Biochemist: This helical site poses a mixed chemical problem: tryptophans and leucines that could be buried lie beside arginines and acidic residues that need water or a partner. The target is a DUF2605 domain-containing protein from an unclassified Synechococcus, possibly just one domain of it, and the binder is an antibody Fv.

The target sequence: MIDSDGSGPPSEAGTLMTSLLESLLADFDHWFSRGDELLSRCPDSVMSAAERQQLAERLEDGRRRLVATRALMTATDQPVAVSLDAMTSWHGLVTEVWSLSARIRRRGDVSGP

The starting Fv: VH: EVQLVESGGGLIQPGGSLRLSCAASGLTEGFFFMHWVRQAPGKGLEWVSVLFLDGEPFYADSVKGRFTISRNNSKNTLYLQMNSLRAEDTAIYYCARNWDLKSMSWGQGTLVTVSS VL: DIQMTQSPSSVSASVGDRVTITCRASQGIRKRVAWYQQKPGKAPQLLIYAGHKRASGVPPRFSGSGSGTDFTLTITSLQPEDFASYYCQQEEDMPRMTFGGGTKVEIK

Structural biologist: Every structure and outcome here is computed, with no measured affinity behind it. Numbering runs sequentially along each chain, and binder residues carry VH or VL. Each step is compared with the incumbent, the best design so far.

Biochemist: Is complex formation favoured or disfavoured by VL K31->R with VL R32->Q, in CDR-L1?

Structural biologist: Favoured, in the prediction, so this becomes the incumbent. VL position 31 has no steady contact either way. VL Q32 still rests against target H30 but gives up the arginine's hydrogen bond there and its salt bridge to D27. VH K102 also loses its bridge to D27, and VL R30 nears the like-charged target R34. In return, VH L101 reaches target W31 and VL K53 hydrogen-bonds to the backbone of target S23. Those gains may outweigh the losses, but neither substitution can be credited alone.

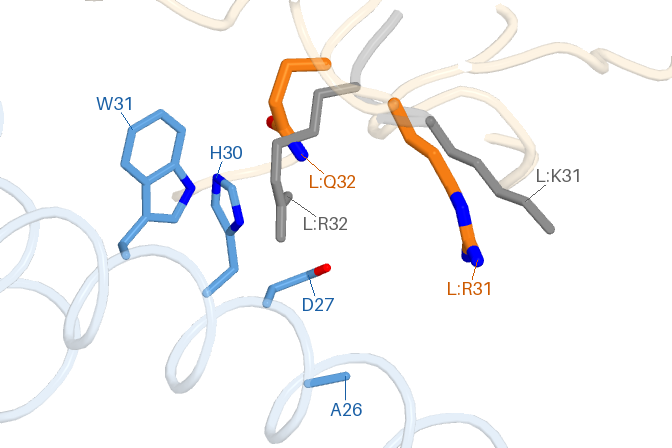
VL R32->Q and VL K31->R near target D27, H30 and W31, with old side chains gray, new ones orange and target residues blue. Only one of the repeated predictions is pictured each time, with dashes for its possible hydrogen bonds; some don't hold up in repeat predictions, and the text doesn't count them.

Biochemist: True or false: VL Y49->F with VL P95->N makes a weaker binder.

Structural biologist: True, it is predicted to be far weaker, with no reliable placement on the target. Framework VL Y49 only grazes target S23 and D27, whereas VL P95 in CDR-L3 lies against W98 and A102. I suspect the loss of proline's rigid, nonpolar ring, though both changed together.

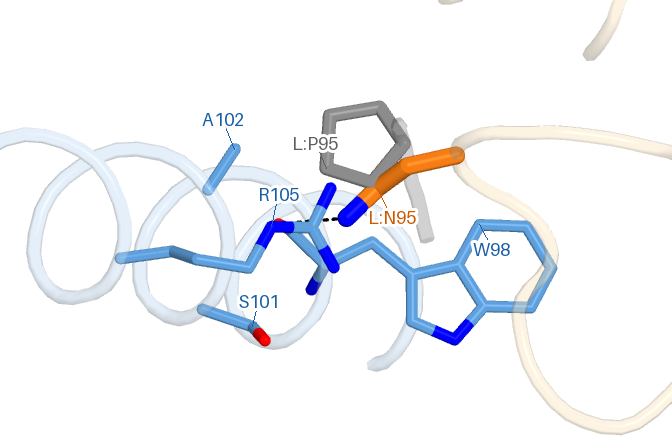
VL P95->N beside target W98, S101, A102 and R105.

Biochemist: Suppose we introduce VH E56->L and VH K102->W. What happens to binding?

Structural biologist: Predicted binding decreases. VH E56 in CDR-H2 lies along target R103 and forms a salt bridge with R106; leucine merely brushes S99 and R103. In CDR-H3, VH W102 keeps the contact with target L24 and adds D27, which perhaps cannot repay the lost charge pair.

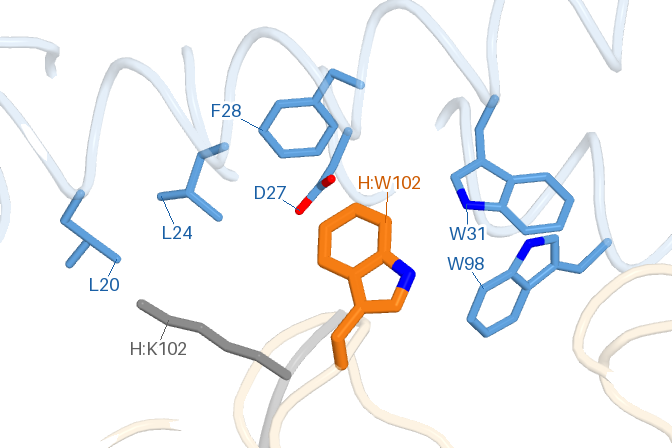
VH K102->W near target L20, L24, D27 and F28.

Biochemist: Could VH F31->W with VL E92->G give a tighter hold?

Structural biologist: No, the modelled hold is much looser, and the binding position becomes uncertain. In the incumbent, VH F31 in CDR-H1 leans on target H91, and VL E92 in CDR-L3 pairs with R34. The larger ring might crowd its site, while glycine removes a salt bridge; either could matter.

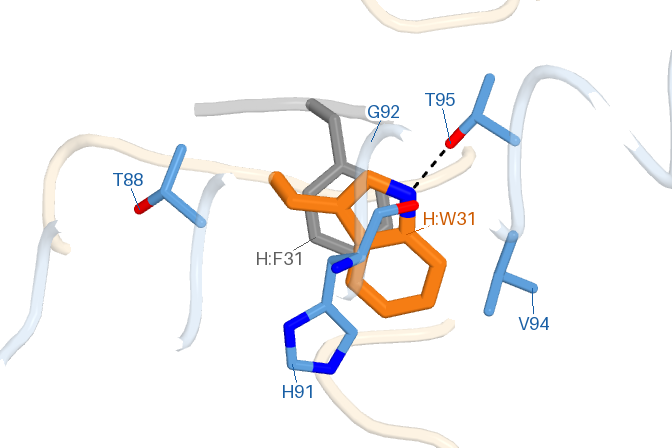
VH F31->W near target H91, V94 and T95.

Biochemist: With VH F31->M and VH F58->L, does the binder become less sticky?

Structural biologist: Yes, far less sticky by prediction, and no dependable complex emerges. This removes the ring at target H91 and the CDR-H2 ring that spans target A102, R103 and R106. The replacements are still hydrophobic, so flat aromatic shape may matter at one or both positions.

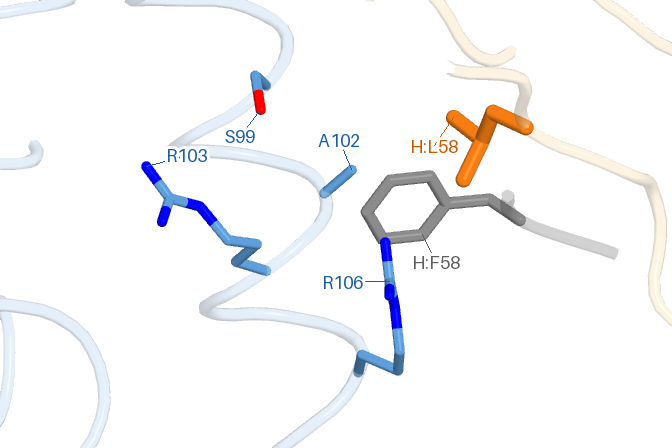
VH F58->L beside target A102, R103 and R106.

Biochemist: Sort VH F31->R with VH F33->Y: stronger binder, weaker binder or no change?

Structural biologist: Weaker, as computed, with no trustworthy pose to inspect. Arginine puts a charge where phenylalanine meets target H91, and tyrosine adds a hydroxyl to the CDR-H1 ring lying on target T95 and W98. Either polar group could be costly to bury.

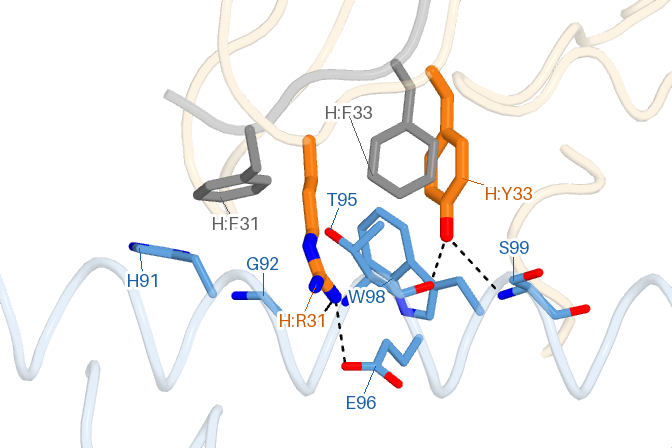
VH F33->Y and VH F31->R near target H91, T95 and W98.

Biochemist: Does VH F58->Y alone favour or disfavour the complex?

Structural biologist: It disfavours the predicted complex, which no longer settles convincingly. Only a hydroxyl is added to the ring against target A102, R103 and R106. It may lack room or a partner, but I have no new contacts to check that against.

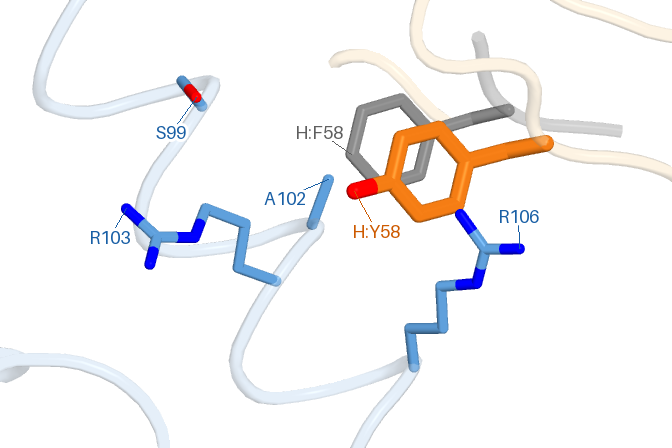
VH F58->Y beside target A102, R103 and R106.

Biochemist: True or false: VH F52->M, in CDR-H2, weakens binding.

Structural biologist: False; predicted binding barely shifts, and the incumbent stays. Methionine covers target W98 and S99 just as phenylalanine does, suggesting that a flexible nonpolar side chain can stand in for this ring.

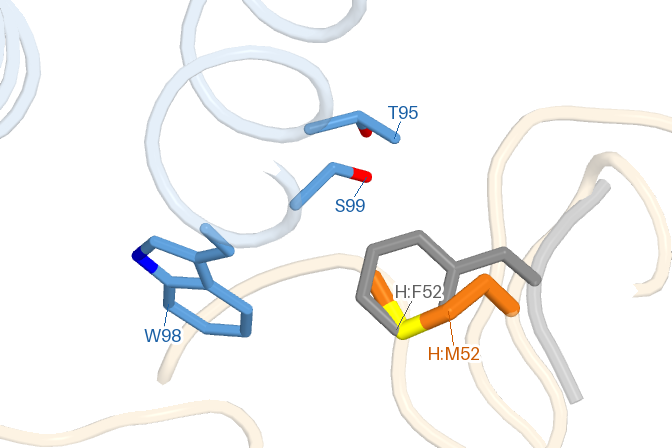
VH F52->M beside target T95, W98 and S99.

Biochemist: What happens if we introduce VH F52->Y and VH D100->V?

Structural biologist: Binding is expected to decrease. VH Y52 leaves target W98 and S99 for T95, while VH position 100, in CDR-H3, trades target H91 for L24. Nearby, VH L101 gains target W98 but loses V94, and VL K53 loses its backbone hydrogen bond to S23. The interface appears to shift unprofitably, and either substitution could be the cause.

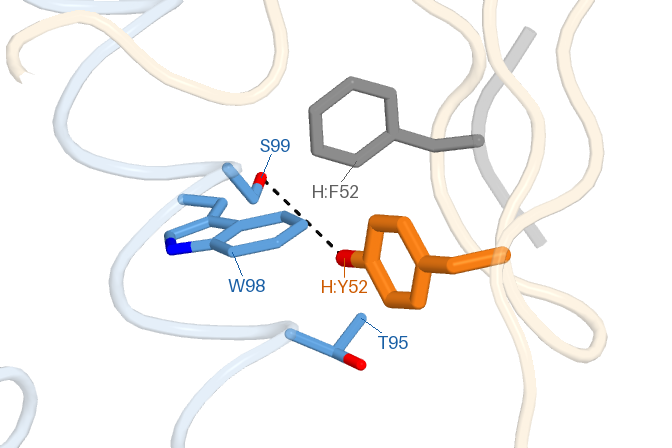
VH F52->Y beside target T95, W98 and S99.

Biochemist: Could VH E56->S tighten the hold?

Structural biologist: No, the predicted hold is far looser, without a credible docked arrangement. Serine is short and neutral, so it cannot reproduce glutamate's salt bridge to target R106 and is unlikely to reach along R103. Together with the leucine variant, this single change suggests that a carboxylate matters here.

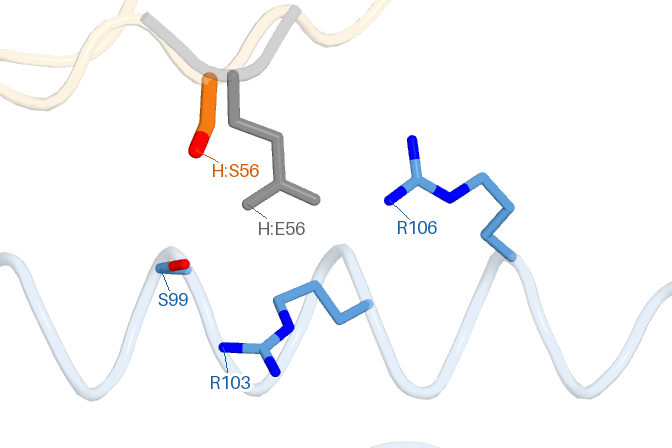
VH E56->S, laid onto the incumbent's pose, near target S99, R103 and R106.

Biochemist: Does the variant with VH F31->L and VH F52->Y become less sticky?

Structural biologist: Yes, much less sticky in the model, which cannot place it with confidence. The phenylalanine contacts at stake are with target H91, and with W98 and S99. Each position has also changed in other losing pairs, so I cannot divide the blame.

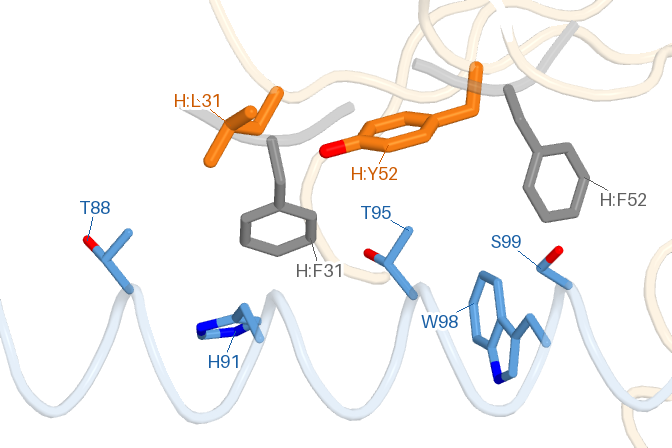
VH F52->Y and VH F31->L, laid onto the incumbent's pose, near target H91, W98 and S99.

Biochemist: Which bin takes VH N98->Q, in CDR-H3: stronger, weaker or unchanged?

Structural biologist: Stronger, by prediction, and it becomes the incumbent. Asparagine scarcely reaches target W98, whereas glutamine lies against it, and VH L101 gains contact with that tryptophan too. The extra methylene probably closes a gap while keeping the amide chemistry.

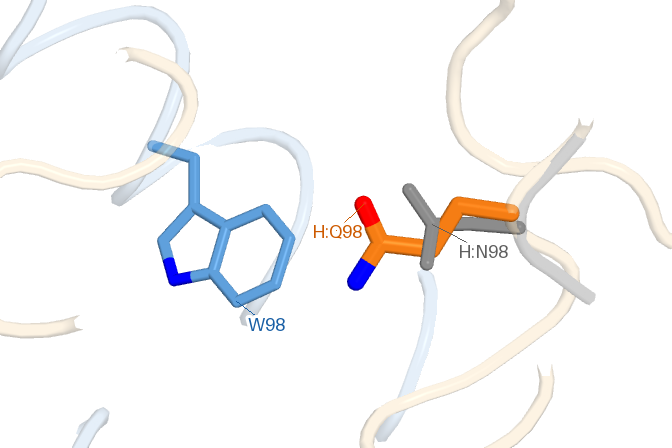
VH N98->Q beside target W98.

Biochemist: Is the complex favoured or disfavoured by VH L101->A with VL P95->V?

Structural biologist: Strongly disfavoured in the computation, leaving its geometry unresolved. VH L101 nestles among target D27, F28, W31, V94 and W98, and alanine would probably leave a cavity. Replacing VL P95 may also disturb the contact with target W98 and A102, so the effects are entangled.

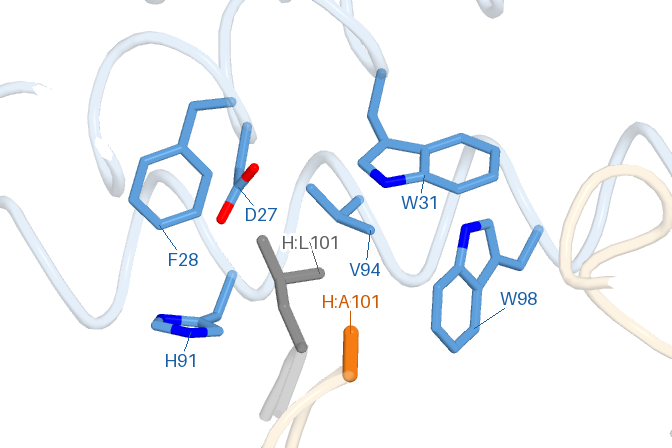
VH L101->A, laid onto the incumbent's pose, among target F28, W31, V94 and W98.

Biochemist: True or false: VL E91->Y, in CDR-L3, makes the binder weaker.

Structural biologist: True, it is modelled as weaker. Both side chains only skim target W31, so direct contact does not explain it. Elsewhere, VH F58, VH D100 and VH L101 lose target R103, H91 and W31 respectively, although VH K102 regains polar bonds to S23 and D27. The effect may be indirect, through loop positioning.

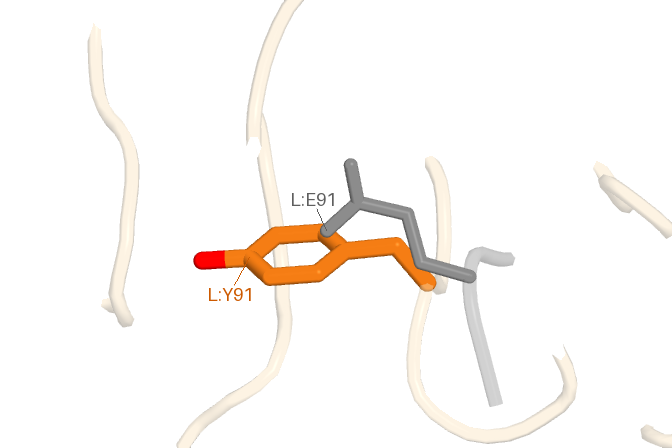
VL E91->Y, with no target residue close enough to be drawn.

Biochemist: Say we introduce VH F58->L and VL R30->L. How does binding respond?

Structural biologist: Predicted binding falls sharply. VH L58 keeps target A102 but loses R103 and R106. In CDR-L1, VL L30 just brushes target H30, escaping the repulsion from R34 but forfeiting a salt bridge to E37. VL Q32 also loses a hydrogen bond to target H30, and VL P95 its contact with A102. Both substitutions shed interactions, so both may contribute.

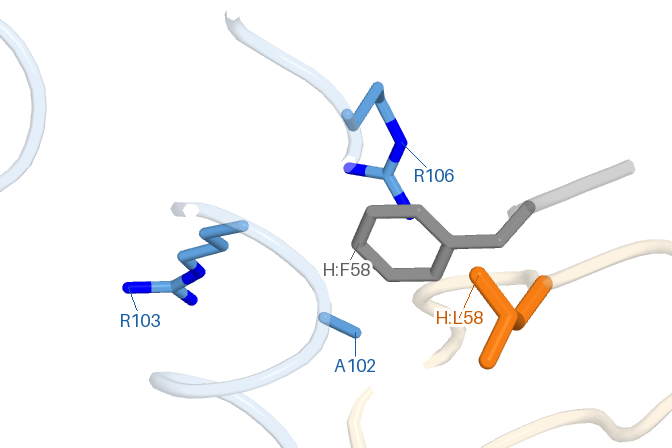
VH F58->L beside target A102, R103 and R106.

Biochemist: Could VH F33->L with VH L101->F give a tighter hold?

Structural biologist: Yes, the predicted hold is tighter, making this the incumbent. VH L33 keeps target W98 while releasing T95. VH F101 retains target D27, F28, W31, V94 and W98 and extends to L24. The larger ring plausibly fills this mostly hydrophobic patch better, but neither substitution is tested alone.

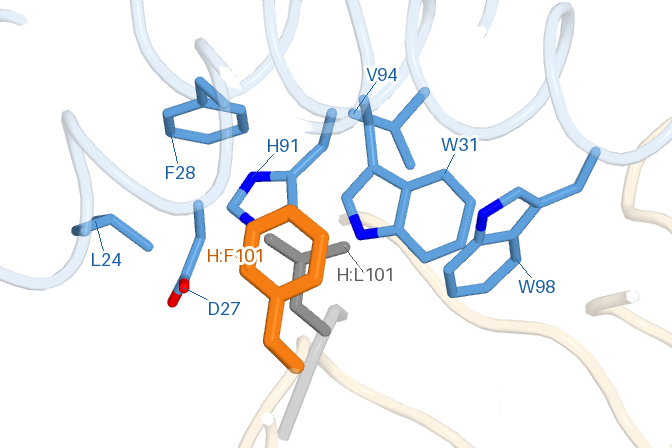
VH L101->F among target L24, F28, W31, V94 and W98.

Biochemist: With VL D93->G and VL R96->Y, both in CDR-L3, is the binder less sticky?

Structural biologist: No, it is predicted to be about equally sticky, so the incumbent stays. Glycine surrenders aspartate's hydrogen bond to target S101 and salt bridge to R105. Tyrosine removes a positive charge beside R105, keeps contact with it and adds A102. Loss and gain may cancel.

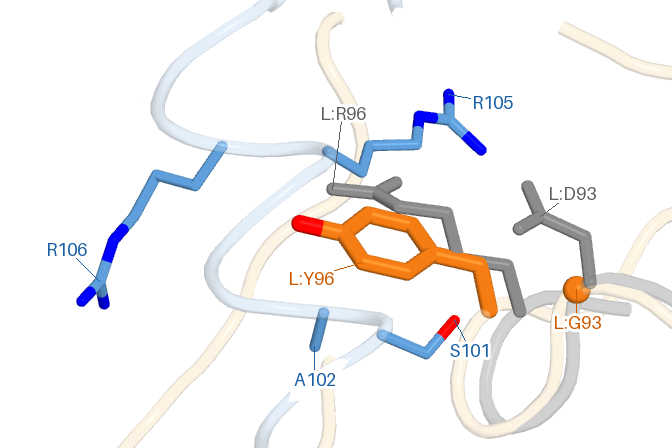
VL R96->Y and VL D93->G near target S101, A102 and R105.

Biochemist: Sort VH L33->H: stronger, weaker or no change?

Structural biologist: Far weaker, in the prediction. Histidine keeps target W98 and adds contact and a hydrogen bond with T95, while VH F31 gains target G92 and VH F101 gains H91. However, VH F58 loses target R106, VH K64 its salt bridge to D109, and VL K53 its backbone bond to S23. A polar ring here may cost more in desolvation and displaced contacts than its hydrogen bond returns.

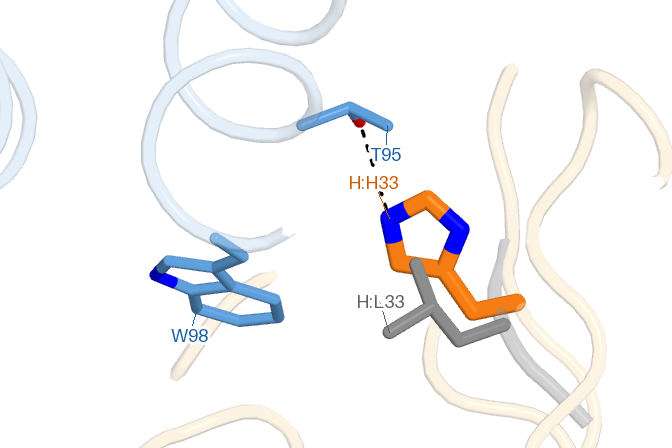
VH L33->H beside target T95 and W98.

Biochemist: Which design is best overall?

Structural biologist: The one carrying VL K31->R, VL R32->Q, VH N98->Q, VH F33->L and VH L101->F. It is predicted to bind far better than the start, with moderate confidence in the modelled interface.

Its sequence: VH: EVQLVESGGGLIQPGGSLRLSCAASGLTEGFFLMHWVRQAPGKGLEWVSVLFLDGEPFYADSVKGRFTISRNNSKNTLYLQMNSLRAEDTAIYYCARQWDFKSMSWGQGTLVTVSS VL: DIQMTQSPSSVSASVGDRVTITCRASQGIRRQVAWYQQKPGKAPQLLIYAGHKRASGVPPRFSGSGSGTDFTLTITSLQPEDFASYYCQQEEDMPRMTFGGGTKVEIK

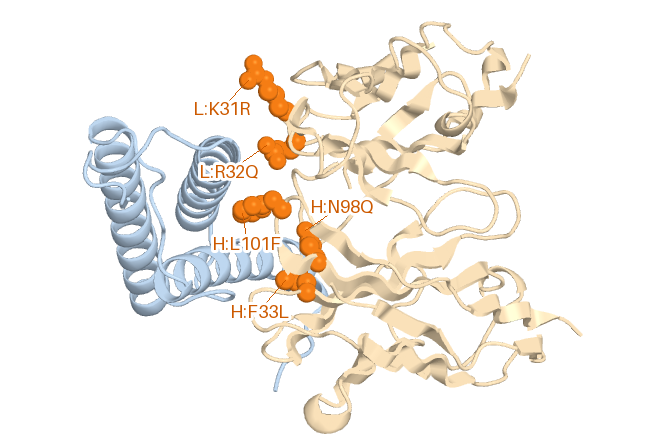
The whole final complex, with the target pale blue, the binder pale orange and side chains that differ from the start as orange spheres.

Biochemist: So what does this target want from a binder?

Structural biologist: The predictions favour close, largely nonpolar cover over target W98 and the neighbouring L24, F28, W31 and V94. That means a large hydrophobe at VH 101, leucine at VH 33 alongside it, glutamine at VH 98, and phenylalanine or methionine at VH 52. VL M94 and VL P95 complete the cover. Keeping VL P95, and VH F31 against target H91, looks prudent, though they are only ever changed in pairs.

At the basic end of the site, they favour glutamate at VH 56 facing target R106, with phenylalanine at VH 58 lying along R103 and R106. Other charge pairs seem more negotiable: those of VL R32 and VL D93 can go when another substitution accompanies the change.

The predictions argue against neutralising VH E56, tyrosine at VH 58 or VL 91, and histidine at VH 33. Less certainly, they discourage shrinking VH 101 or VH 58, or putting tyrosine at VH 52. A new hydrogen bond is no guarantee of better predicted binding if the surrounding contacts suffer.